Mutating a nanobody against an XRE-family transcriptional regulator

Target sequence: MPKLTLVPRTPRPPARPAPLLRDAVGAVLRAERSAQHRTLADVADAARVSLPHLSEVERGRKEPSSEVLAAICTALDLTLADLLRRTASHVAETTTAPAAPRTAPRVSLSLAA

Starting nanobody sequence: QVQLVESGGGLVQAGGSLRLSCAASGFDFDEYSAYWYRQAPGKEREWVAAIMRLRRTTRYADSVKGRFTISRDNAKNTVYLQMNSLKPEDTAVYYCNVGNSSYPIGEDSYWGQGTQVTVSA

In silico complex, binder last:
Amino acid sequence: MPKLTLVPRTPRPPARPAPLLRDAVGAVLRAERSAQHRTLADVADAARVSLPHLSEVERGRKEPSSEVLAAICTALDLTLADLLRRTASHVAETTTAPAAPRTAPRVSLSLAA
Amino acid sequence: QVQLVESGGGLVQAGGSLRLSCAASGFDFDEYSAYWYRQAPGKEREWVAAIMRLRRTTRYADSVKGRFTISRDNAKNTVYLQMNSLKPEDTAVYYCNVGNSSYPIGEDSYWGQGTQVTVSA
């Protein structure tokens, strides 16, 4: 009488948890400020927000009001559409596994047919 | 295909002037802020100047403020760097690059061959 052997499926790796919206927005704003070669002080002055407030927003520690966010975007030469597009891309990238490095080939053992 | 081609470099004596050009093709240049960088032998690439896509505000590294002027001509898909009062310390290969709404400048973007600027004492 043949025994049914359950072959366990390879567990699906856990999906990376989605970042909070404020984490993603903060990361996008910080990346843009860095790409523009600007300091927190420069951008805070341009946005008319305090330096500590901008720092908290960039680190994802505060939810900025819509008005504060608009002021930061204007200071960074971003439209709201730019911010939303980049934020969506950031969330998609952090919730999916990154591409495997090209120098680490996948080794699999399979039964030859 | 995205292309950025720098030109206008050369040999100039200290105190002289050069105008660099960067011709862009293969993308919607109007949607990007433009940047100039430079790299001296044995040093890391450093930012020199920026011009923003929407407001056209300009910014400069402290070492070049008052001597260099960045500008753009969107009809020609070209960004310029006017370099005046050149010093031997400005000797470097100069590169342009662009930033877009989806990616930080310099990470996934193309770096061309650049244009050599040599300032003799």
């Amino acid at each position: 009488m043949p025994k049914l052997t359950l072959v366990p499926r390879t567990p699906r790796p856990p999906a990376r948890p989605a970042p909070l919206l404020r984490d993603a927005v903060g990361a996008v704003l910080r990346a843009e400020r860095s790409a523009q070669h600007r300091t927190l002080a420069d951008v805070a002055d341009a946005a008319r927000v305090s330096l500590p407030h901008l720092s908290e927003v960039e680190r994802g520690r505060k939810e900025p009001s819509s008005e504060v966010l608009a002021a930061i975007c204007t200071a960074l030469d971003l439209t709201l559409a730019d911010l939303l597009r980049r934020t969506a891309s950031h969330v998609a990238e952090t919730t999916t596994a990154p591409a495997a490095p090209r120098t680490a080939p996948r080794v699999s053992l399979s039964l030859a047919a | 295909q995205v292309q950025l081609v720098e030109s206008g470099g050369g040999l100039v004596q200290a105190g002289g002037s050069l105008r660099l050009s960067c011709a862009a093709s293969g993308f919607d240049f109007d949607e990007y802020s433009a940047y100039w960088y430079r790299q001296a032998p044995g040093k890391e690439r450093e930012w020199v100047a920026a011009i923003m896509r929407l407001r056209r505000t300009t910014r400069y590294a402290d070492s070049v403020k008052g001597r260099f002027t960045i500008s753009r001509d969107n009809a020609k898909n070209t960004v310029y760097l006017q370099m005046n009062s050149l010093k031997p310390e400005d000797t470097a290969v100069y590169y342009c690059n662009v930033g877009n709404s989806s990616y930080p400048i310099g990470e996934d973007s193309y770096w061309g061959q650049g244009t050599q600027v040599t300032v003799s004492a």

The target is an actinomycete transcriptional regulator with an XRE-family helix-turn-helix domain. The site joins two stretches of its chain. In one, helical A35 and Q36 lead into loop residues H37 and R38. In the other, a loop from D77 to T79 lies between helical T74 and a helix bearing D82, R85 and R86. All structures and outcomes described here come from computation, and none has been measured.

In the starting nanobody, Y35 of CDR1 and framework residues Y37 and W47 gather around target H37. CDR2 residues M52 to R55 run along target D77, binder R59 reaches target Q36 and R38, and S101 of CDR3 meets target D82 and R86. Residues are numbered sequentially along each chain, not by an antibody scheme. Every mutation is in the binder, and each mutant is made from and compared with the best design so far.

What happens when S33G, S102T and I105F are made together? The mutant ranks far lower than the starting design. The original residues only graze the target: S33 at target D77, S102 at target R85 and R86, and I105 at target A35. The mutant cannot be placed on the target reliably, and such faint contacts do not explain why.

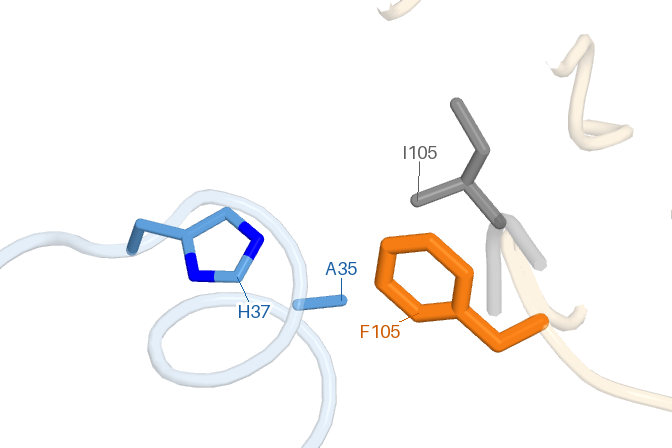
I105F is shown near target A35 and H37, with the old side chain gray, the new one orange and target residues blue. Only one of the repeated predictions is pictured each time, with dashes for its possible hydrogen bonds; a bond that most other predictions lack is treated as absent in the text.

How does the combination of Y35G, L54D and S101G fare? It ranks far lower, with no dependable model of the complex. The glycines remove side chains that rested against target Q36 and H37 (binder Y35) and target D82 (binder S101). L54D puts a negative charge where leucine lay against the acidic target D77, so repulsion may add to the lost packing.

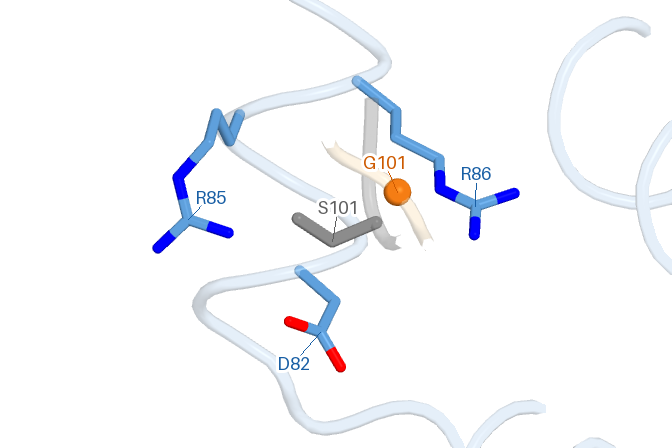
S101G is overlaid on the earlier pose, with target D82, R85 and R86.

What comes of changing CDR2 with R53L, L54I and R55G? This mutant also ranks far lower, and its placement is uncertain. All three original residues make backbone hydrogen bonds to target D77. Leucine cannot reproduce the salt bridge from binder R53 to target D82, and glycine cannot replace the packing of binder R55 against target T74 and D77. Either loss could matter.

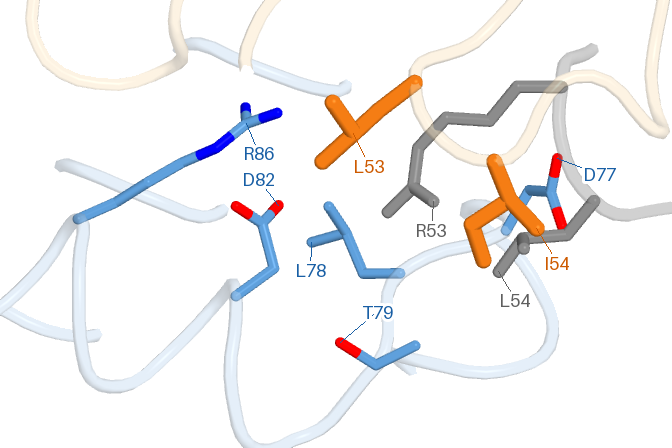
L54I and R53L appear with target D77, L78, T79, D82 and R86.

What does L54G do on its own? It sends the design far lower in the ranking. Binder L54 both leans on target D77 and makes a backbone hydrogen bond to it, whereas the glycine mutant has no convincing bound arrangement. Glycine could still form that bond in principle, which suggests that the leucine side chain matters for packing or for holding the loop in shape.

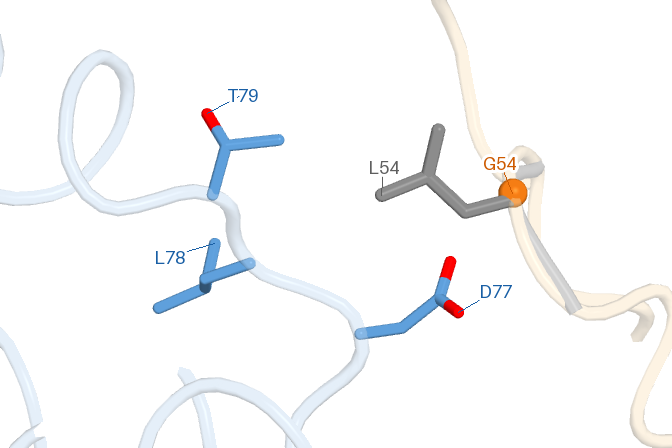
L54G is overlaid on the earlier pose, beside target D77, L78 and T79.

How do S33F and Y35P in CDR1 affect the design? Together they rank far lower, and no reliable complex emerges. Phenylalanine adds bulk where binder S33 just brushed target D77. Proline removes the ring that met target Q36 and H37 and, lacking a backbone NH, may disturb the nanobody's own strand.

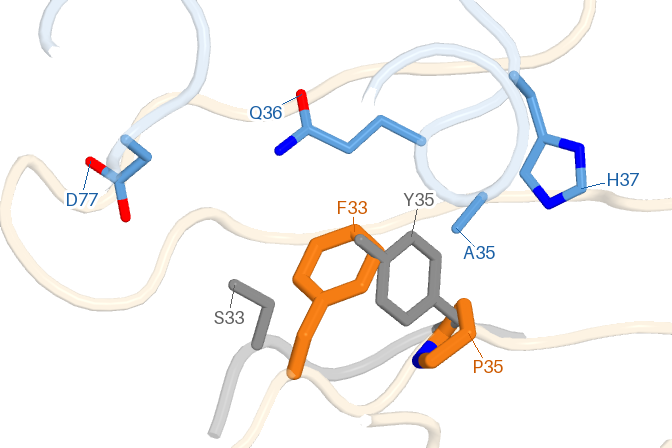
S33F and Y35P are placed on the earlier pose, with target A35, Q36, H37 and D77.

Where does L54F leave the design? It ranks far lower. Phenylalanine keeps the backbone hydrogen bond and packing with target D77 and also reaches target T79, but the nanobody shifts. The ring may fit only at a cost to the overall arrangement. Taken with L54G, this suggests a position that is particular about size and shape, and it shows that an extra contact need not help.

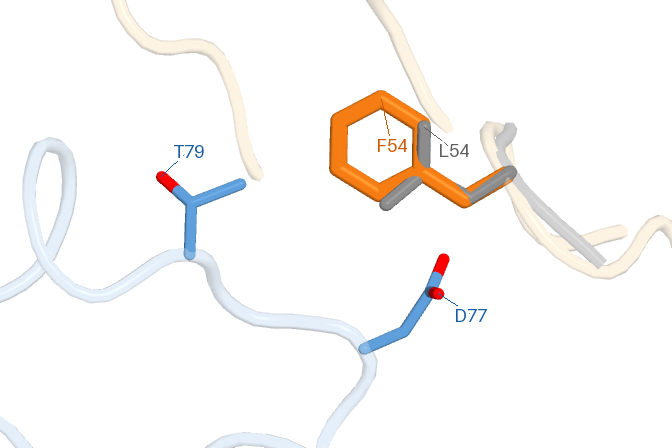
L54F is shown with target D77 and T79, the old binder overlaid on the new pose.

What follows from pairing Y35Q with R53G? The pair ranks far lower and leaves the binding geometry unresolved. Binder position 35 gives up its aromatic surface against target Q36 and H37, while position 53 loses the charge that paired with target D82. Both halves of the interface change at once, so their shares of the loss are unknown.

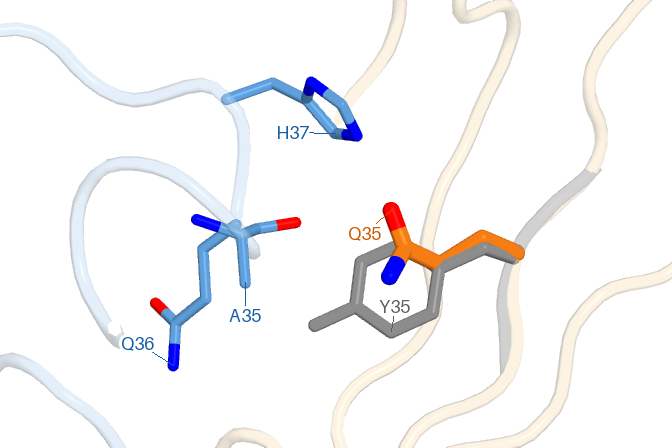
Y35Q is placed on the earlier pose, near target A35, Q36 and H37.

How does a mutant carrying R55G, T58A and P104A compare? It ranks far lower, without a trustworthy position on the target. Of the original residues, only R55 makes steady contact, with target T74 and D77. Losing that side chain is one possible cause, but T58 and P104 might support the shape of their loops without touching the target.

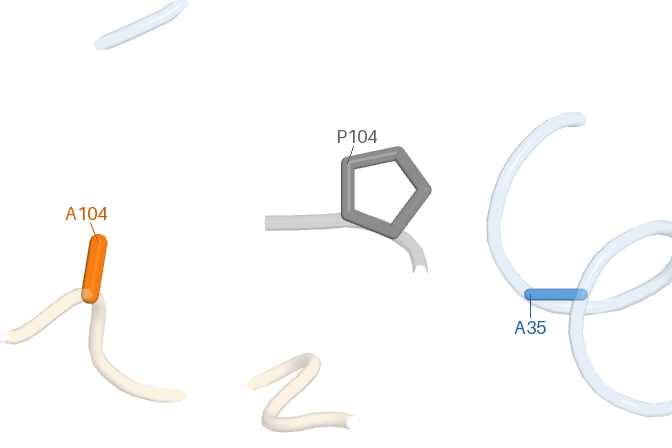
P104A is overlaid on the earlier pose, with target A35.

What is the effect of Y35F with S101N? The mutant ranks lower. Binder F35 still lies against target H37 but no longer against Q36, and binder N101 keeps the backbone hydrogen bond to target R86 but loses the packing with D82. The nanobody moves, bringing its I105 against target R86, which apparently does not make up the difference.

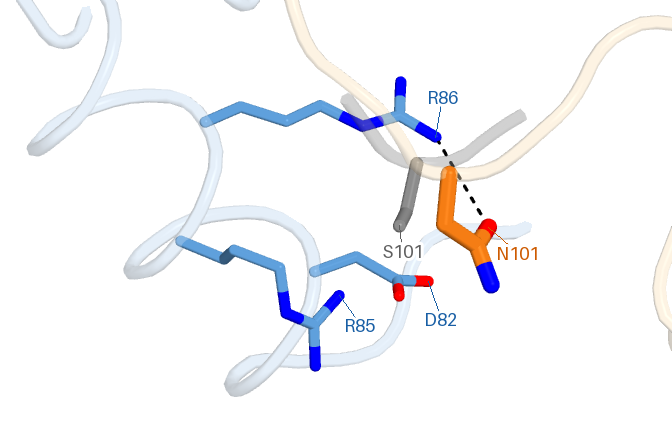
S101N appears beside target D82, R85 and R86.

What happens with L54A, N100P and S101M? The result ranks far lower, and the complex is too uncertain to read. Alanine shortens the side chain that rested on target D77. In CDR3, proline constrains a position that only skimmed target R86, and methionine needs more room than serine beside target D82 and R86. The other changes at position 54 make L54A a suspect, though it is not isolated here.

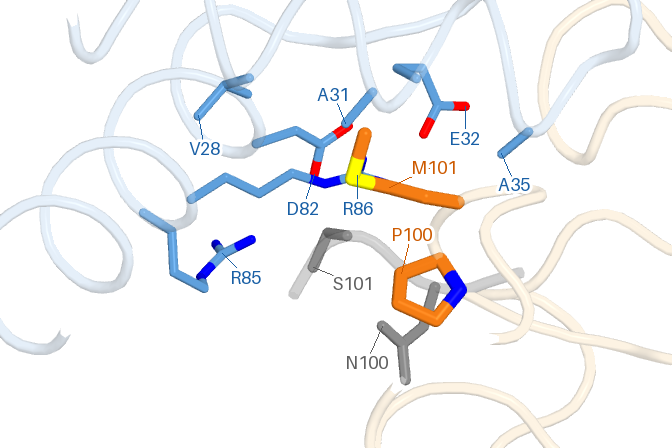
S101M and N100P are placed on the earlier pose, with target V28, A31, E32, A35, D82, R85 and R86.

How do M52L, S101E and Y103D fare as a set? They rank far lower, with no clear docking arrangement. A branched leucine replaces the flexible methionine that fitted against target Q36 and D77. Glutamate brings negative charge to a position that touched target D82, which may repel it. Binder Y103 had no steady contact, so its part is unclear.

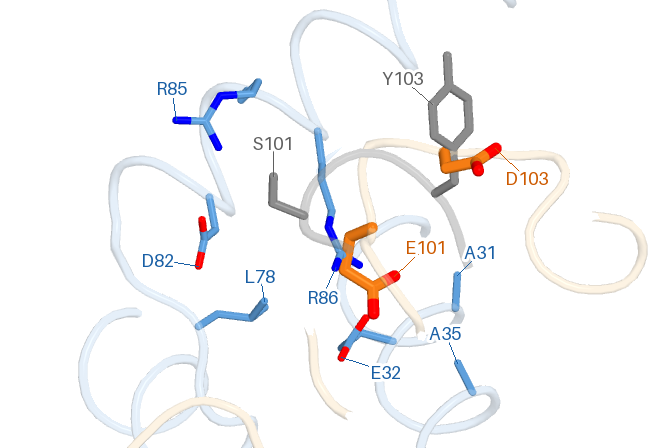
S101E and Y103D are overlaid on the earlier pose, with target A31, E32, A35, L78, D82, R85 and R86.

What does Y35L do alone? It ranks lower. Where tyrosine pressed against target Q36 and H37, leucine makes only glancing contact with target A35 and H37, and the nanobody shifts. Hydrophobic character alone seems insufficient here, perhaps because a long, flat ring meets the histidine better than a short, branched chain.

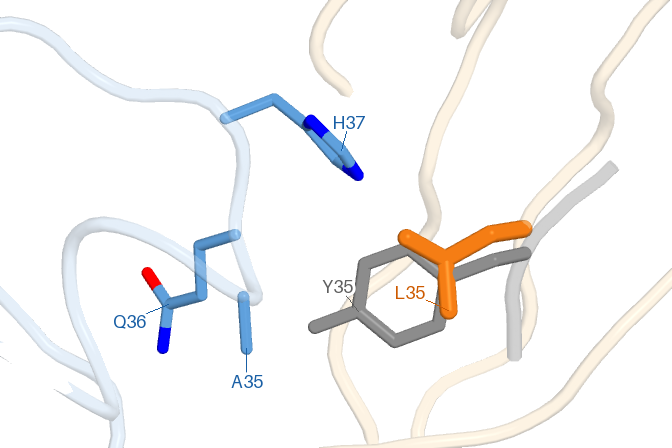
Y35L is shown with target A35, Q36 and H37.

What comes of S102A and I105P in CDR3? This mutant ranks higher and becomes the best design so far, so both mutations are carried forward. Binder I105 hardly reached target A35, whereas P105 sits against target A31 and A35. A compact, nonpolar ring plausibly suits the small alanines on this helix. Binder A102 remains a light contact, now with target D82 as well as R85 and R86. The pose adjusts, and binder Y35 loses its packing with target H37. The contacts point toward the proline, but neither mutation is tested alone.

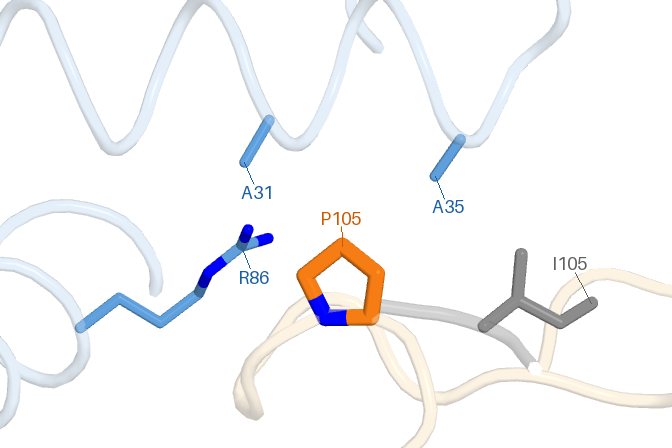
I105P appears with target A31, A35 and R86.

How does adding S101P change the ranking? The design ranks higher, and the mutation is kept. In the preceding design, binder S101 hydrogen-bonds to target D82 and makes a backbone hydrogen bond to target R86. Proline retains only the bond to target R86, so the contacts do not account for the gain. One possibility is that it holds CDR3 in a suitable shape, an advantage that could outweigh a lost hydrogen bond.

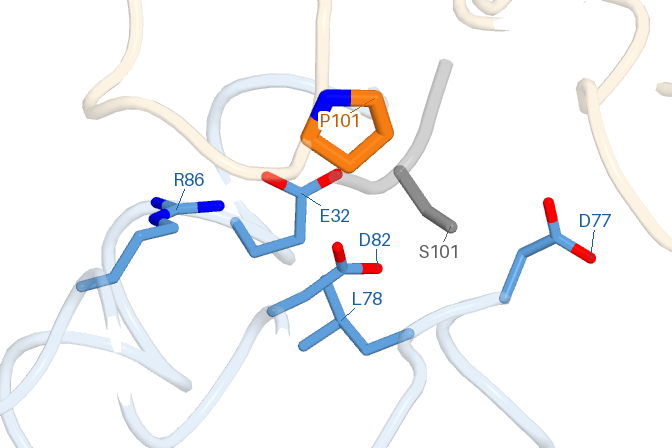
S101P is shown among target E32, D77, L78, D82 and R86.

What happens when R55Q, R56G and G99R are introduced? The mutant ranks higher, and all three pass into the best design so far. By this stage, binder R55 lies against target T74 and forms a salt bridge with target D77. Glutamine trades these for hydrogen bonds to the target's T74 backbone and to D77, while keeping the existing backbone bond to D77. Binder position 56 has no steady contact before or after. Binder R99 forms a salt bridge with target E32, where glycine had no lasting contact, although it also comes near the positive target R86. The new polar pairings may explain the gain, but no single mutation can be credited.

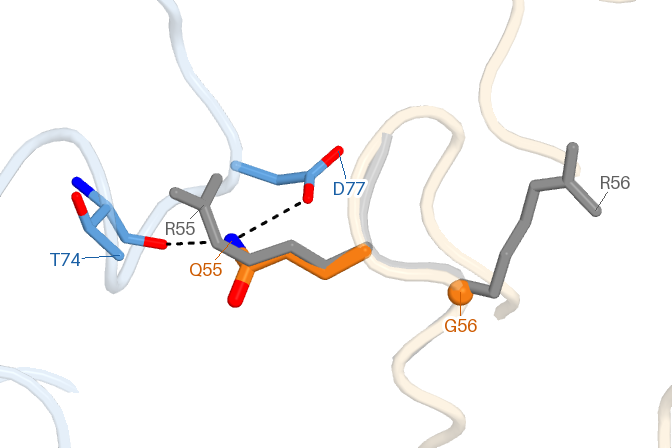
R55Q and R56G appear with target T74 and D77.

Where do R53N, L54P and R99I take the design? It ranks far lower, and no credible pose is found. Removing the arginines forfeits the salt bridges to target D82 and E32. Proline at binder position 54 also removes a backbone NH from the stretch that hydrogen-bonds to target D77, so it may be poorly suited to this part of CDR2.

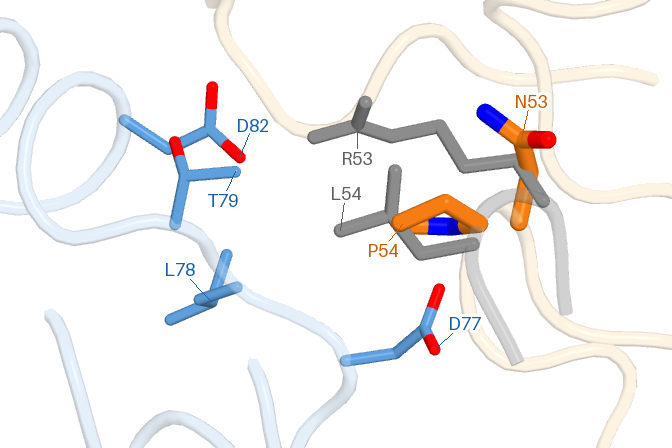
L54P and R53N are placed on the earlier pose, with target D77, L78, T79 and D82.

How does Y35R combined with A102K fare? It ranks lower. In the best design so far, binder Y35 is again resting against target H37. Arginine exchanges that for a hydrogen bond to the backbone of target A35, and binder M52 loses its packing with target Q36. Binder K102, like alanine, only brushes target D82, R85 and R86 and gains no salt bridge. The lost packing may outweigh the new bond.

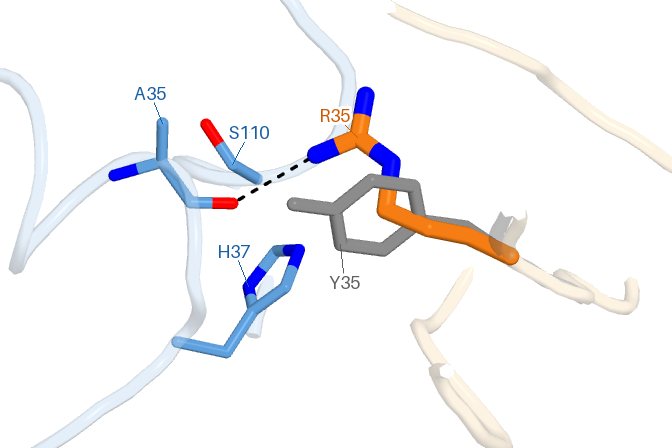
Y35R is shown with target A35, H37 and S110, the old binder overlaid on the new pose.

What is the effect of R53Y with R99S? The mutant ranks far lower. Binder Y53 keeps the backbone hydrogen bond to target D77 but offers target D82 a hydrogen bond in place of a salt bridge. Binder S99 has no steady contact, so the bridge to target E32 disappears too. Although binder L54 gains packing against target T79, the result suggests that one or both charge pairs are important.

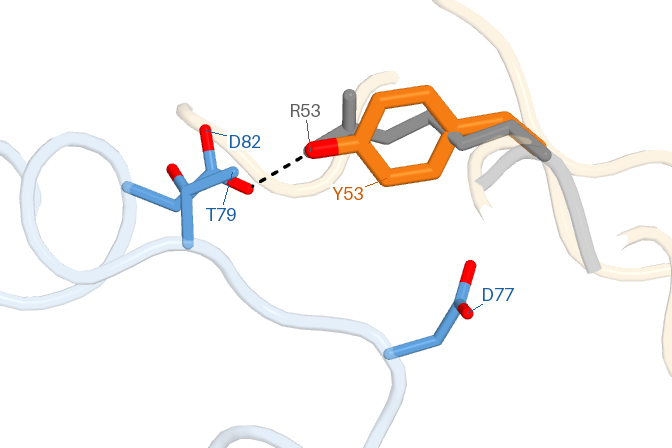
R53Y appears beside target D77, T79 and D82.

The best design overall carries R55Q, R56G, G99R, S101P, S102A and I105P. It ranks far higher than the starting nanobody, and its interface is predicted with confidence.

Final sequence: QVQLVESGGGLVQAGGSLRLSCAASGFDFDEYSAYWYRQAPGKEREWVAAIMRLQGTTRYADSVKGRFTISRDNAKNTVYLQMNSLKPEDTAVYYCNVRNPAYPPGEDSYWGQGTQVTVSA

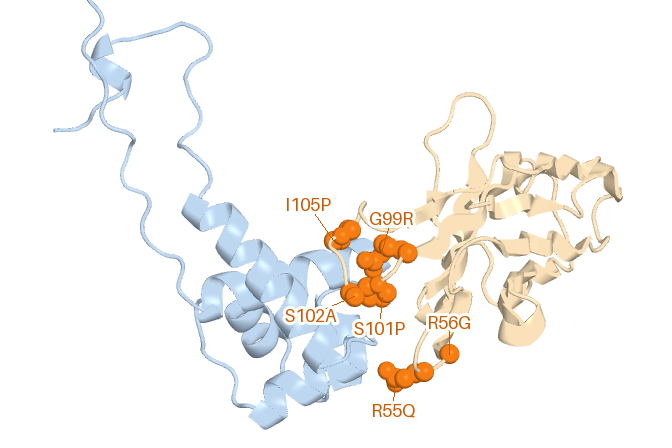
The whole final complex is shown with the target pale blue, the binder pale orange and the side chains that differ from the start as orange spheres.

The predictions favor a binder whose CDR2 positions 53 to 55 make backbone hydrogen bonds to target D77. Leucine is preferred at 54, where both glycine and phenylalanine rank far lower as single changes. In the best design, binder M52 lies against target Q36 and D77, and Q55 supplies hydrogen bonds to target T74 and D77. Long, positive side chains appear to suit binder positions 53 and 99, where arginines pair with target D82 and E32, although neither position is tested alone.

Around target H37, the predictions favor aromatic residues, with tyrosine preferred at binder position 35. Binder Y37 and W47 also contact that histidine, and R59 bonds to the backbone of target Q36, but these are never varied. In CDR3, compact and rigid residues do well: proline at 101, which keeps the backbone bond to target R86, and proline at 105, against target A31 and A35, accompanied by alanine at 102.

The predictions argue against stripping or enlarging binder L54 and against replacing Y35 with a smaller aliphatic residue. On the weaker evidence of combined mutations, they also argue against removing the arginines at binder positions 53 and 99, or placing acidic side chains at 54 and 101, next to target D77 and D82.